# Substitutions in a nanobody against an archaeal Roadblock/LAMTOR2 protein

The target was an archaeal Roadblock/LAMTOR2 domain-containing protein, possibly one domain of it. The site spanned a helix, neighbouring strands and their loops, and the binder was a 117-residue nanobody. Nothing here was measured: all structures and effects on binding are computed predictions.

Target sequence: MQFGSDLGITNDDIEKISPQITFITSNADIEAIALVSQEGYQIAFSALPQYQVDGDQFCGLASALLMTGRSTIQTLFQEDLSEIIVRAQDGYIVITNAGRLVIVCAGTEIDTLMKTVKVTRIAAKNLFKIFEGR

Starting nanobody: EVQLVESGGGLVQTGGSLRLSCTASGSISSFNSMGWYRQVPGTQYELVAGITRRGSIYYEDSVKGRFTISRDNAKNTLYLQMNSLKPEDTGMYYCAGFSLGGFQHSWGQGTQVTVSS

The predicted pose of the binder on its target:
């Protein structure tokens, strides 16, 4: 795994991450999902074929939000960022800190936002637990 | 994993109709979306129509109003009703399912549609 070796993510780590990604995609109605490092580097990207978005652009935008959101929360509250929610009338992005990595979900149906948030929080909690002390 | 088998292709005259079916070996609700693709010889694959798990539907502009995608989750079957067919609709039609978590499509073998003048 190219990003895994550069980012310290092994094939064994991917096997632990994969079930949580499947949990999200099975239980949330989203158009795209990405995994990025805490530094904002793309680890993985997947999007529905009809949701024609460039993966590099998607992850770059998410990384910019992540860096700004983390700085904001650290400056104001001296705490770790938990999640960022950006919503429009007919679209959203949810960025969720999962410890070892950051989960990015995007959807085009606003009534699916809260389920996406809840499902992603569960996956993030599980990943924190799986990678505890790593 | 889930295998997809298309049927319903054939030879039809301009203005005619065909109904394509795609039967899955497992639950089609496991896909985040499904769709019909076509390939005219010498061209790239084109997403003709798609449907998400929630039922949001996409059509390529050239088929809007003439083609209707639908599905029956209980029968694990995806359909494409093709009306007012034109010679330009000639091609190999493929059923595909997409899994976001698997980062890949599952493809059928294809069914030929030929529209004669």
């Amino acid at each position: 795994m190219q990003f895994g070796s550069d980012l310290g993510i092994t094939n064994d780590d991917i096997e632990k991450i994969s079930p949580q990604i499947t949990f999200i995609t099975s239980n949330a109605d989203i158009e795209a999902i990405a995994l990025v490092s805490q530094e904002g580097y793309q680890i993985a990207f997947s999007a529905l074929p009809q949701y024609q978005v460039d993966g590099d652009q998607f992850c770059g935008l998410a990384s910019a939000l992540l860096m700004t959101g983390r700085s904001t929360i650290q400056t104001l509250f001296q705490e770790d960022l938990s999640e960022i929610i950006v919503r429009a009338q007919d679209g959203y992005i949810v960025i969720t800190n999962a410890g070892r990595l950051v989960i990015v979900c995007a959807g085009t149906e606003i009534d699916t936002l809260m389920k996406t948030v809840k499902v992603t929080r569960i996956a993030a909690k599980n990943l924190f637990k799986i990678f505890e002390g790593r | 994993e889930v295998q997809l088998v298309e049927s319903g292709g054939g030879l039809v005259q301009t203005g005619g109709s065909l109904r394509l079916s795609c039967t899955a070996s497992g639950s089609i609700s496991s896909f985040n979306s499904m769709g019909w693709y076509r390939q005219v010889p010498g061209t790239q694959y084109e997403l003709v129509a798609g449907i998400t798990r929630r039922g949001s539907i996409y059509y390529e502009d050239s088929v809007k109003g003439r083609f209707t995608i639908s599905r029956d989750n209980a029968k694990n079957t995806l359909y494409l009703q093709m009306n007012s067919l034109k010679p330009e609709d000639t091609g190999m039609y493929y059923c595909a399912g997409f899994s976001l978590g698997g980062f890949q499509h599952s493809w059928g073998q294809g069914t030929q549609v030929t529209v004669s003048s």

Numbering is sequential along each chain, with no antibody scheme. Initially, CDR1 and CDR2 met the target around Thr25 and Asp29, with CDR2 also reaching the acidic Glu109 and Asp111. CDR3 lay along target Phe45 to Pro49, and framework Leu47 rested on target Pro49 and Gln50. Each step made substitutions in the baseline, the best nanobody up to that point.

Step 1. Arg53→Gln, Phe98→Tyr and Gly101→Gln were made together. In CDR2, Arg53 had hydrogen-bonded to the target backbone at Thr25 and Ala28 and paired with Asp29. In CDR3, Phe98 had covered target Ala47 to Pro49, while Gly101 grazed the helix. With these substitutions, predicted affinity fell steeply. No reliable pose emerged, so the loss of the arginine's polar network was only a possible cause.

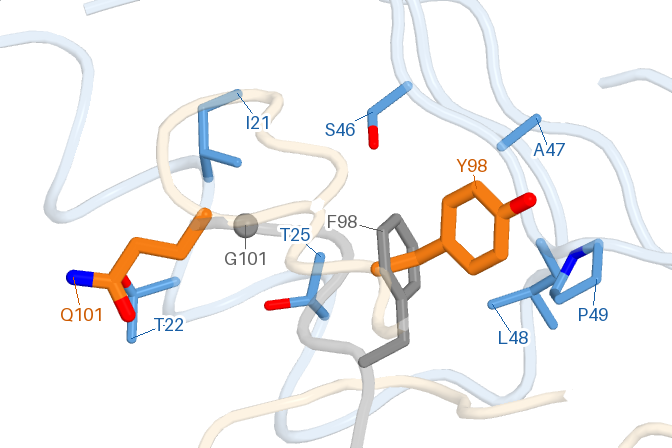
Phe98→Tyr and Gly101→Gln near target Thr25 and Leu48, with old side chains gray, new ones orange and target residues blue. These views use one predicted model apiece and draw its polar contacts as dashes; the description keeps to bonds found in a majority of the models.

Step 2. Ser33→Asp, Ser56→Arg, Tyr58→Thr and Leu100→Tyr came next. The first three positions had touched target Leu48, Glu109 and Gln50, respectively, and Leu100 had nestled among target Thr25, Ile30, Glu31 and Ser46 to Leu48. Once these were applied, modelled binding went down sharply. The nanobody could not be placed with confidence; tyrosine may have been too large for the leucine's niche.

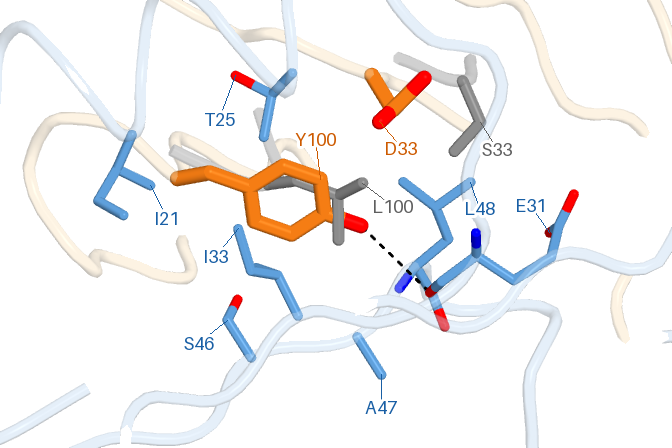
Leu100→Tyr and Ser33→Asp with target Thr25, Glu31 and Leu48.

Step 3. Ser29→Leu changed a CDR1 residue with no lasting target contact, and Ser56→Arg a CDR2 residue hydrogen-bonded to target Glu109. The pair was modelled and appeared to enhance binding, becoming the baseline. Arg56 bonded to target Thr108, Leu29 stayed unengaged, and binder Phe103 came off target Ser46. A long cationic side chain plausibly suited these acidic surroundings, although its effect was not isolated.

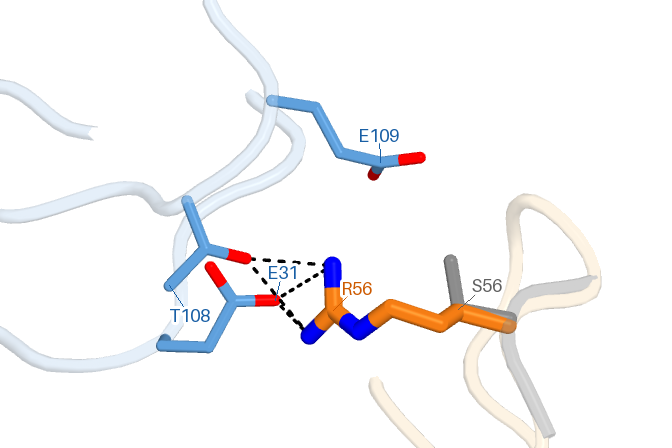
Ser56→Arg with target Glu31, Thr108 and Glu109.

Step 4. This step combined Asn32→Phe, Ser33→Val, Arg54→Gln and Gly101→Arg. Asn32 had bonded to the backbone of target Thr25, and Arg54 had formed salt bridges with target Glu109 and Asp111. The substitutions greatly reduced predicted affinity. The nanobody sat differently, with Gln54 near target Ser26 and Phe32 against target Thr25, Ile30 and Ser46, perhaps competing for the niche that binder Leu100 had used.

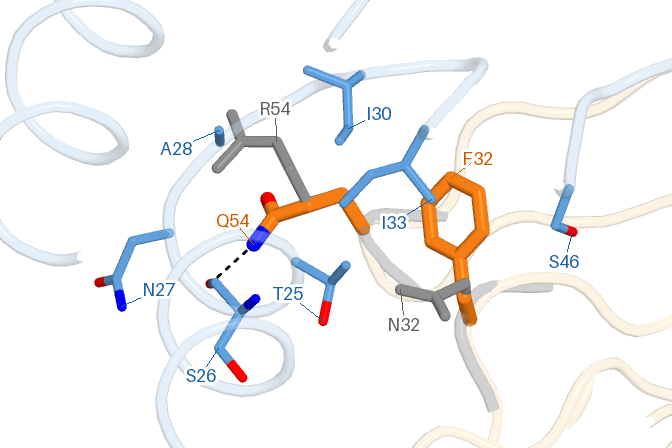
Arg54→Gln and Asn32→Phe near target Thr25, Ser26 and Ile30, with the old binder superposed on the new pose.

Step 5. Arg53→Tyr, Leu100→Met and Phe103→Trp replaced the partner of target Asp29, the leucine in the niche, and a ring that grazed target Ser18. Computed binding strength seemed far lower than for the baseline. There was no dependable pose to interpret, though tyrosine could not have kept the salt bridge.

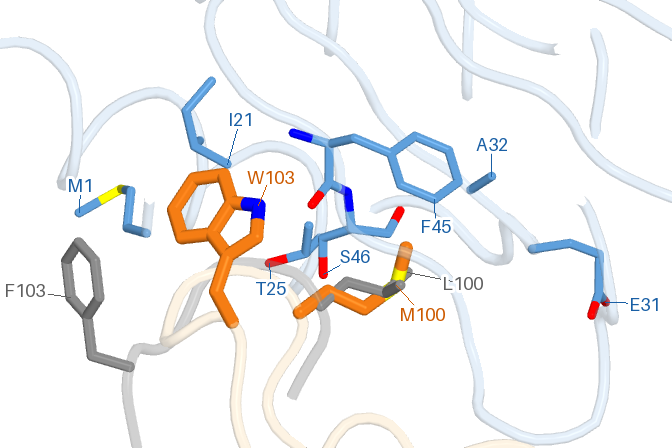
Leu100→Met and Phe103→Trp with target Ile21, Thr25 and Ser46.

Step 6. Arg53→Phe, Arg56→Asn and Tyr58→Thr altered CDR2 where it met target Asp29, Thr108 and Gln50, respectively. With these in place, predicted affinity dropped steeply. The placement was uncertain, but removing two positive charges beside an acidic surface was a plausible cost.

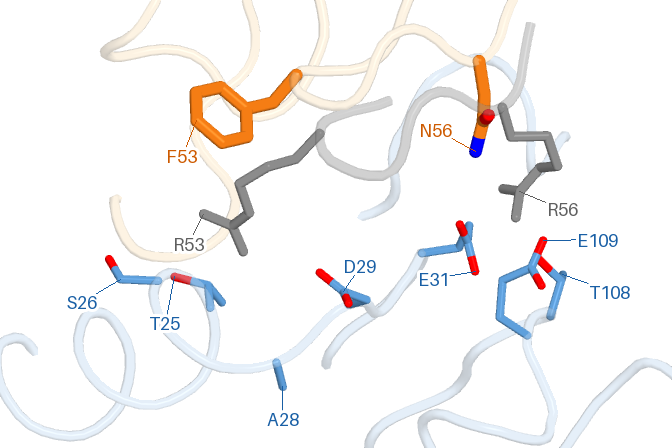
Arg53→Phe and Arg56→Asn with target Asp29, Glu31 and Thr108.

Step 7. Ser33→Arg, Tyr58→Asp, Gly101→Ala and Phe103→Tyr changed the residues resting on target Leu48 and Gln50, and two that skimmed the target. When they were applied, modelled binding went down. Arg33 reached target Gln50 and Ala101 met the helix, but Asp58 disengaged, and binder Leu47 and Arg54 lost packing against target Pro49 and Glu109. The losses may have outweighed the gains.

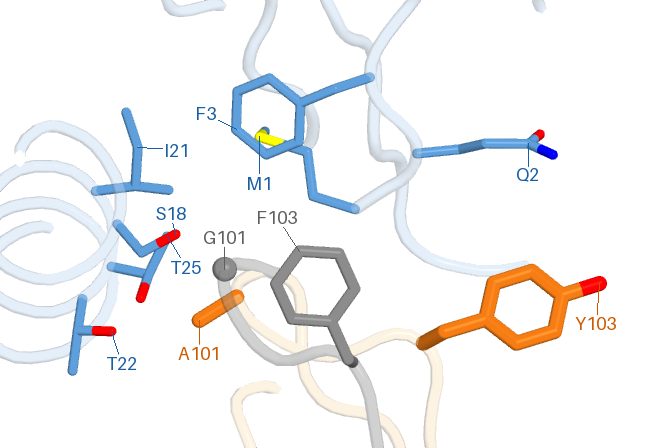
Gly101→Ala and Phe103→Tyr with target Met1, Thr22 and Thr25.

Step 8. Arg54→Tyr, Gly101→Met and Gly102→Tyr replaced the arginine bridging target Glu109 and Asp111 and two barely engaged glycines. In the model, binding appeared essentially unaffected, and the baseline was retained. Tyr54 hydrogen-bonded to target Glu31, while Met101 lay against target Ser18 and Ile21. Either the salt bridges were worth little or the new contacts compensated.

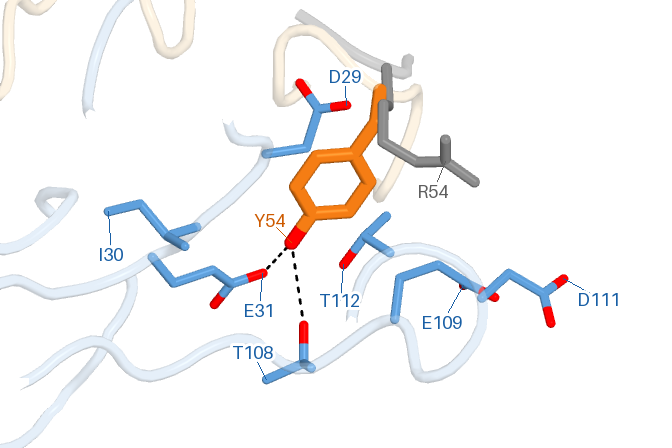
Arg54→Tyr with target Asp29, Glu31 and Glu109.

Step 9. Asn32→Arg, Arg54→Ser, Arg56→Ser and Leu100→Trp changed the polar partners of target Thr25, Glu109 and Thr108, along with the niche leucine. These substitutions severely reduced predicted affinity. No trustworthy pose resulted; the bulky indole was one suspect, and the loss of polar contacts another.

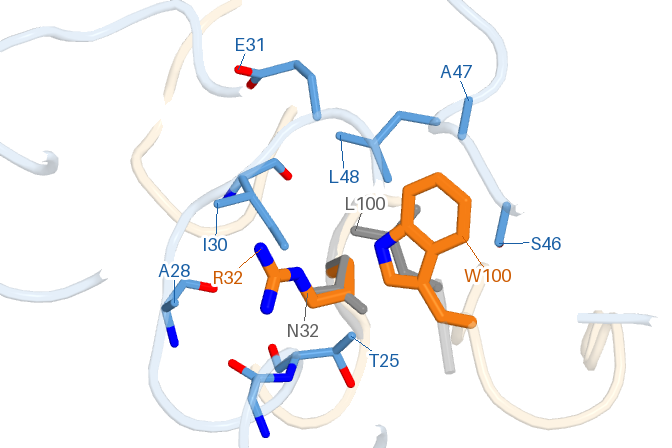
Leu100→Trp and Asn32→Arg near target Thr25, Ile30 and Leu48, with the variant superposed on the earlier pose.

Step 10. Ser99→Asn, Gly101→Asp and Phe103→Asn changed CDR3 residues that had only brushed target Ser46, the helix around Thr22, and Ser18. Predicted binding strength seemed higher than for the baseline, and all three were carried forward. Asp101 hydrogen-bonded to target Thr22 and made a backbone-to-backbone bond with target Met1, while both asparagines remained peripheral. A polar attachment to the helix may have steadied the loop.

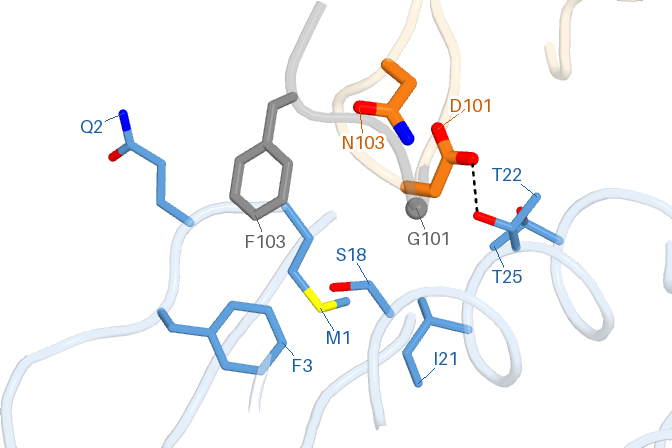
Gly101→Asp and Phe103→Asn with target Met1, Ser18 and Thr22.

Step 11. Arg54→Gly, Tyr58→Ser, Gly102→Leu and Gln104→Ala followed. Arg54 had held its two salt bridges and Tyr58 had leaned on target Gln50; the others had little or no contact. With this set, computed affinity climbed, and all four joined the baseline. None of the new residues engaged the target appreciably, so contacts did not explain the gain.

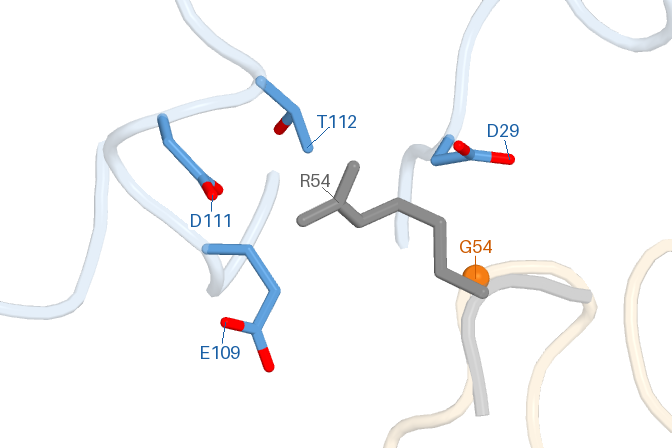
Arg54→Gly with target Asp29, Glu109 and Asp111.

Step 12. Ser33→Pro and Gly50→His replaced small residues that rested on target Leu48 and grazed target Gln50. When both were applied, predicted binding went down sharply. No convincing pose was found. Proline might have distorted CDR1, or histidine might have crowded the target loop.

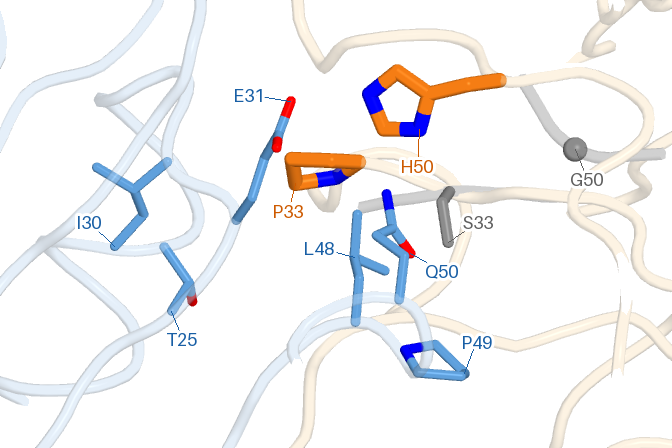
Ser33→Pro and Gly50→His with target Leu48, Pro49 and Gln50.

Step 13. Thr52→Ile and Phe98→Met changed two neighbours of target Leu48, the phenylalanine also covering target Ala47 and Pro49. As modelled, the pair appeared to impair binding. Ile52 added contact with target Glu31, but Met98 missed Ala47 and binder Leu47 left target Pro49. A flexible chain perhaps covered this stretch less well than a flat ring.

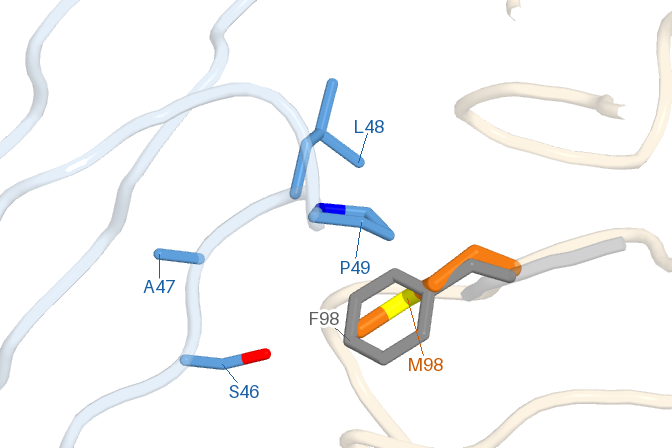
Phe98→Met with target Ala47, Leu48 and Pro49.

Step 14. Arg53→Tyr, Gly54→Asn, Arg56→Lys and Leu100→Met were combined. Arg53 and Leu100 had held their usual sites, Gly54 had grazed target Asp29, and Arg56 by now also paired with target Glu31. The substitutions greatly reduced computed affinity. The pose shifted and none of the four kept a stable contact, suggesting that the nanobody had lost its anchors.

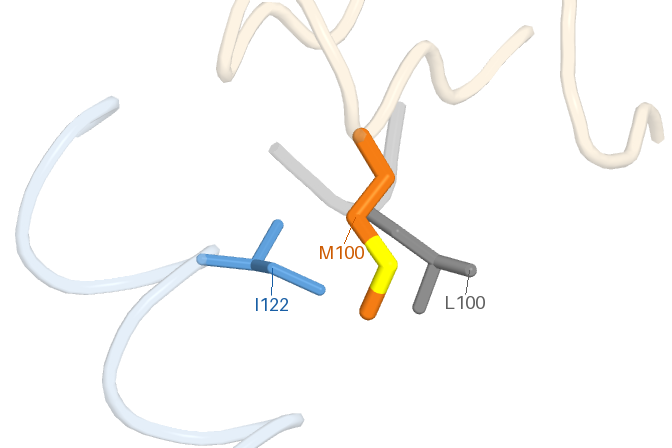
Leu100→Met with target Ile122, the old binder superposed on the new pose.

Step 15. Gly54→Arg, Arg56→Ser and Asn103→Phe restored three starting residues. Arg56 had engaged target Glu31 and Thr108, and Asn103 had come to hydrogen-bond with target Ser46. Predicted binding strength seemed far below the baseline's. Arg54 regained its salt bridges and Ser56 its bond to target Glu109, while Phe103 found no steady partner. The recovered contacts were apparently poor compensation for those surrendered.

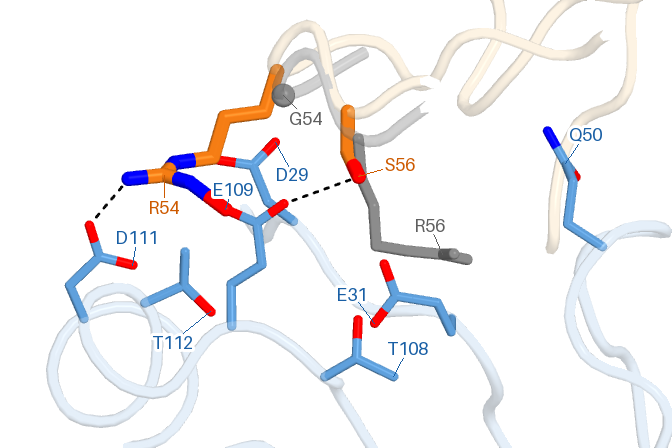
Gly54→Arg and Arg56→Ser with target Glu31, Glu109 and Asp111.

Step 16. Gly50→Ser, Arg53→Thr, Phe98→Tyr and Leu100→Phe altered the residues facing target Gln50, Asp29, Pro49 and the niche. With these made, modelled affinity plunged. Tyr98 added hydrogen bonds to target Ser46 and Ala47, and Phe100 packed extensively, yet Thr53 lost touch with the target, as did binder Ser33 with target Leu48. Extra aromatic contact seemingly could not replace the arginine's network.

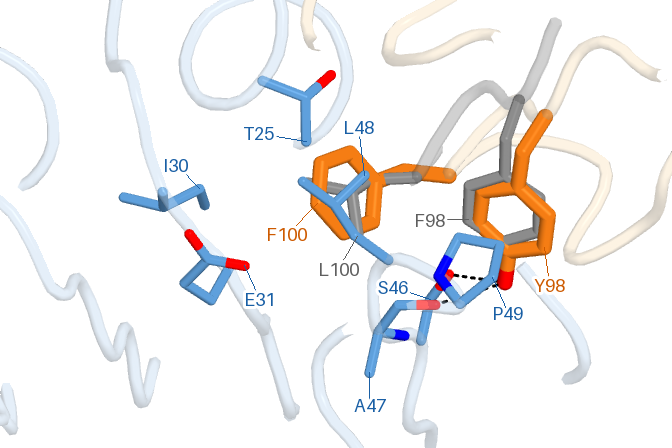
Leu100→Phe and Phe98→Tyr with target Ile30, Ser46 and Ala47.

Step 17. Gly50→Phe and Gly54→Trp put rings where glycines had skimmed target Gln50 and Asp29. Once they were introduced, predicted binding went down. Phe50 covered target Leu48 to Gln50 and Trp54 met target Ala28 and Asp29, but binder Ser33 and Leu47 lost their packing. The added bulk probably displaced existing contacts.

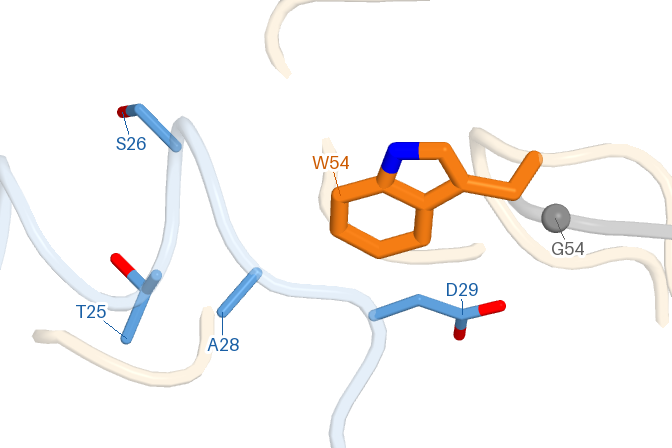
Gly54→Trp with target Ala28 and Asp29.

Step 18. Gly54→Lys, Arg56→Gly, Phe98→Leu and Asp101→Asn changed residues facing target Asp29, Glu31, Ala47 to Pro49, and the helix. The substitutions strongly reduced predicted affinity. Lys54 reached target Thr112 and Asn101 kept the bond to target Thr22, but Gly56 disengaged and Leu98 retained only target Pro49. Thinning several contact patches at once was the likely cause.

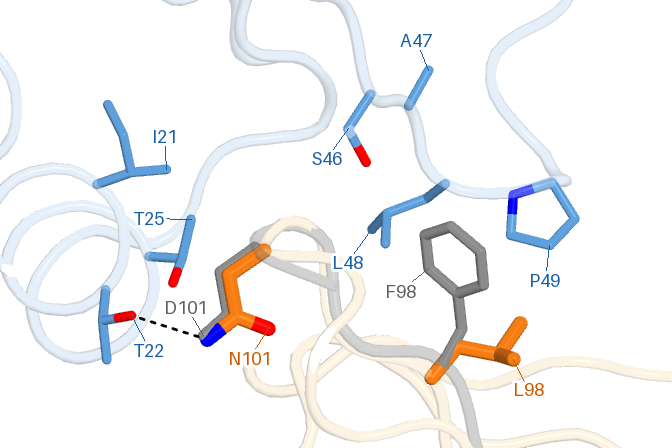
Asp101→Asn and Phe98→Leu with target Thr22, Leu48 and Pro49.

The best design came from step 11 and was predicted to bind far better than the starting nanobody, with a confidently modelled interface. It carried Ser29→Leu, Arg54→Gly, Ser56→Arg, Tyr58→Ser, Ser99→Asn, Gly101→Asp, Gly102→Leu, Phe103→Asn and Gln104→Ala.

Final sequence: EVQLVESGGGLVQTGGSLRLSCTASGSILSFNSMGWYRQVPGTQYELVAGITRGGRISYEDSVKGRFTISRDNAKNTLYLQMNSLKPEDTGMYYCAGFNLDLNAHSWGQGTQVTVSS

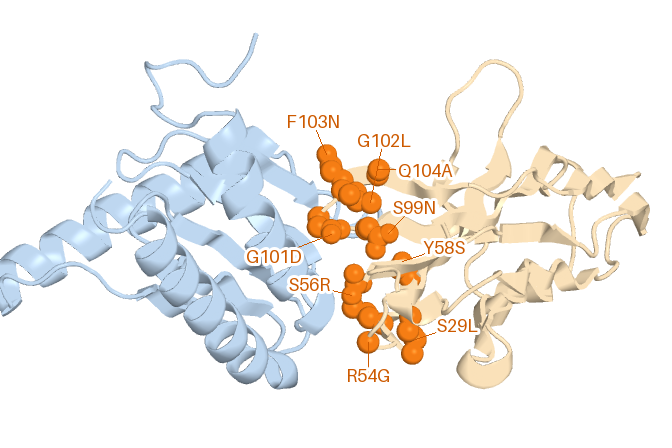
The final complex, with the target pale blue, the binder pale orange and side chains that differ from the start as orange spheres.

Because substitutions always came in groups, the preferences at single positions remain inferences. At the centre, the predictions favored a closely fitted hydrophobic pair: binder Leu100 in the niche between target Thr25, Ile30 and Ser46 to Leu48, and binder Phe98 across target Ala47 to Pro49. Beside these, they favored two arginines, Arg53 holding target Asp29 and the nearby backbone, and Arg56 reaching target Glu31 and Thr108. At the rim, they favored short polar side chains, with binder Asn32, Asp101 and Asn103 hydrogen-bonding to target Thr25, Thr22 and Ser46, respectively.

The predictions disfavored every variant that replaced binder Arg53, Phe98 or Leu100, or removed Arg56 once it was present. They also argued against enlarging binder Ser33 or Gly50, which sat close to the target's Leu48 to Gln50 loop. Salt bridges from binder position 54 were dispensable, and new contacts from bulky side chains brought no predicted gain when established ones were lost.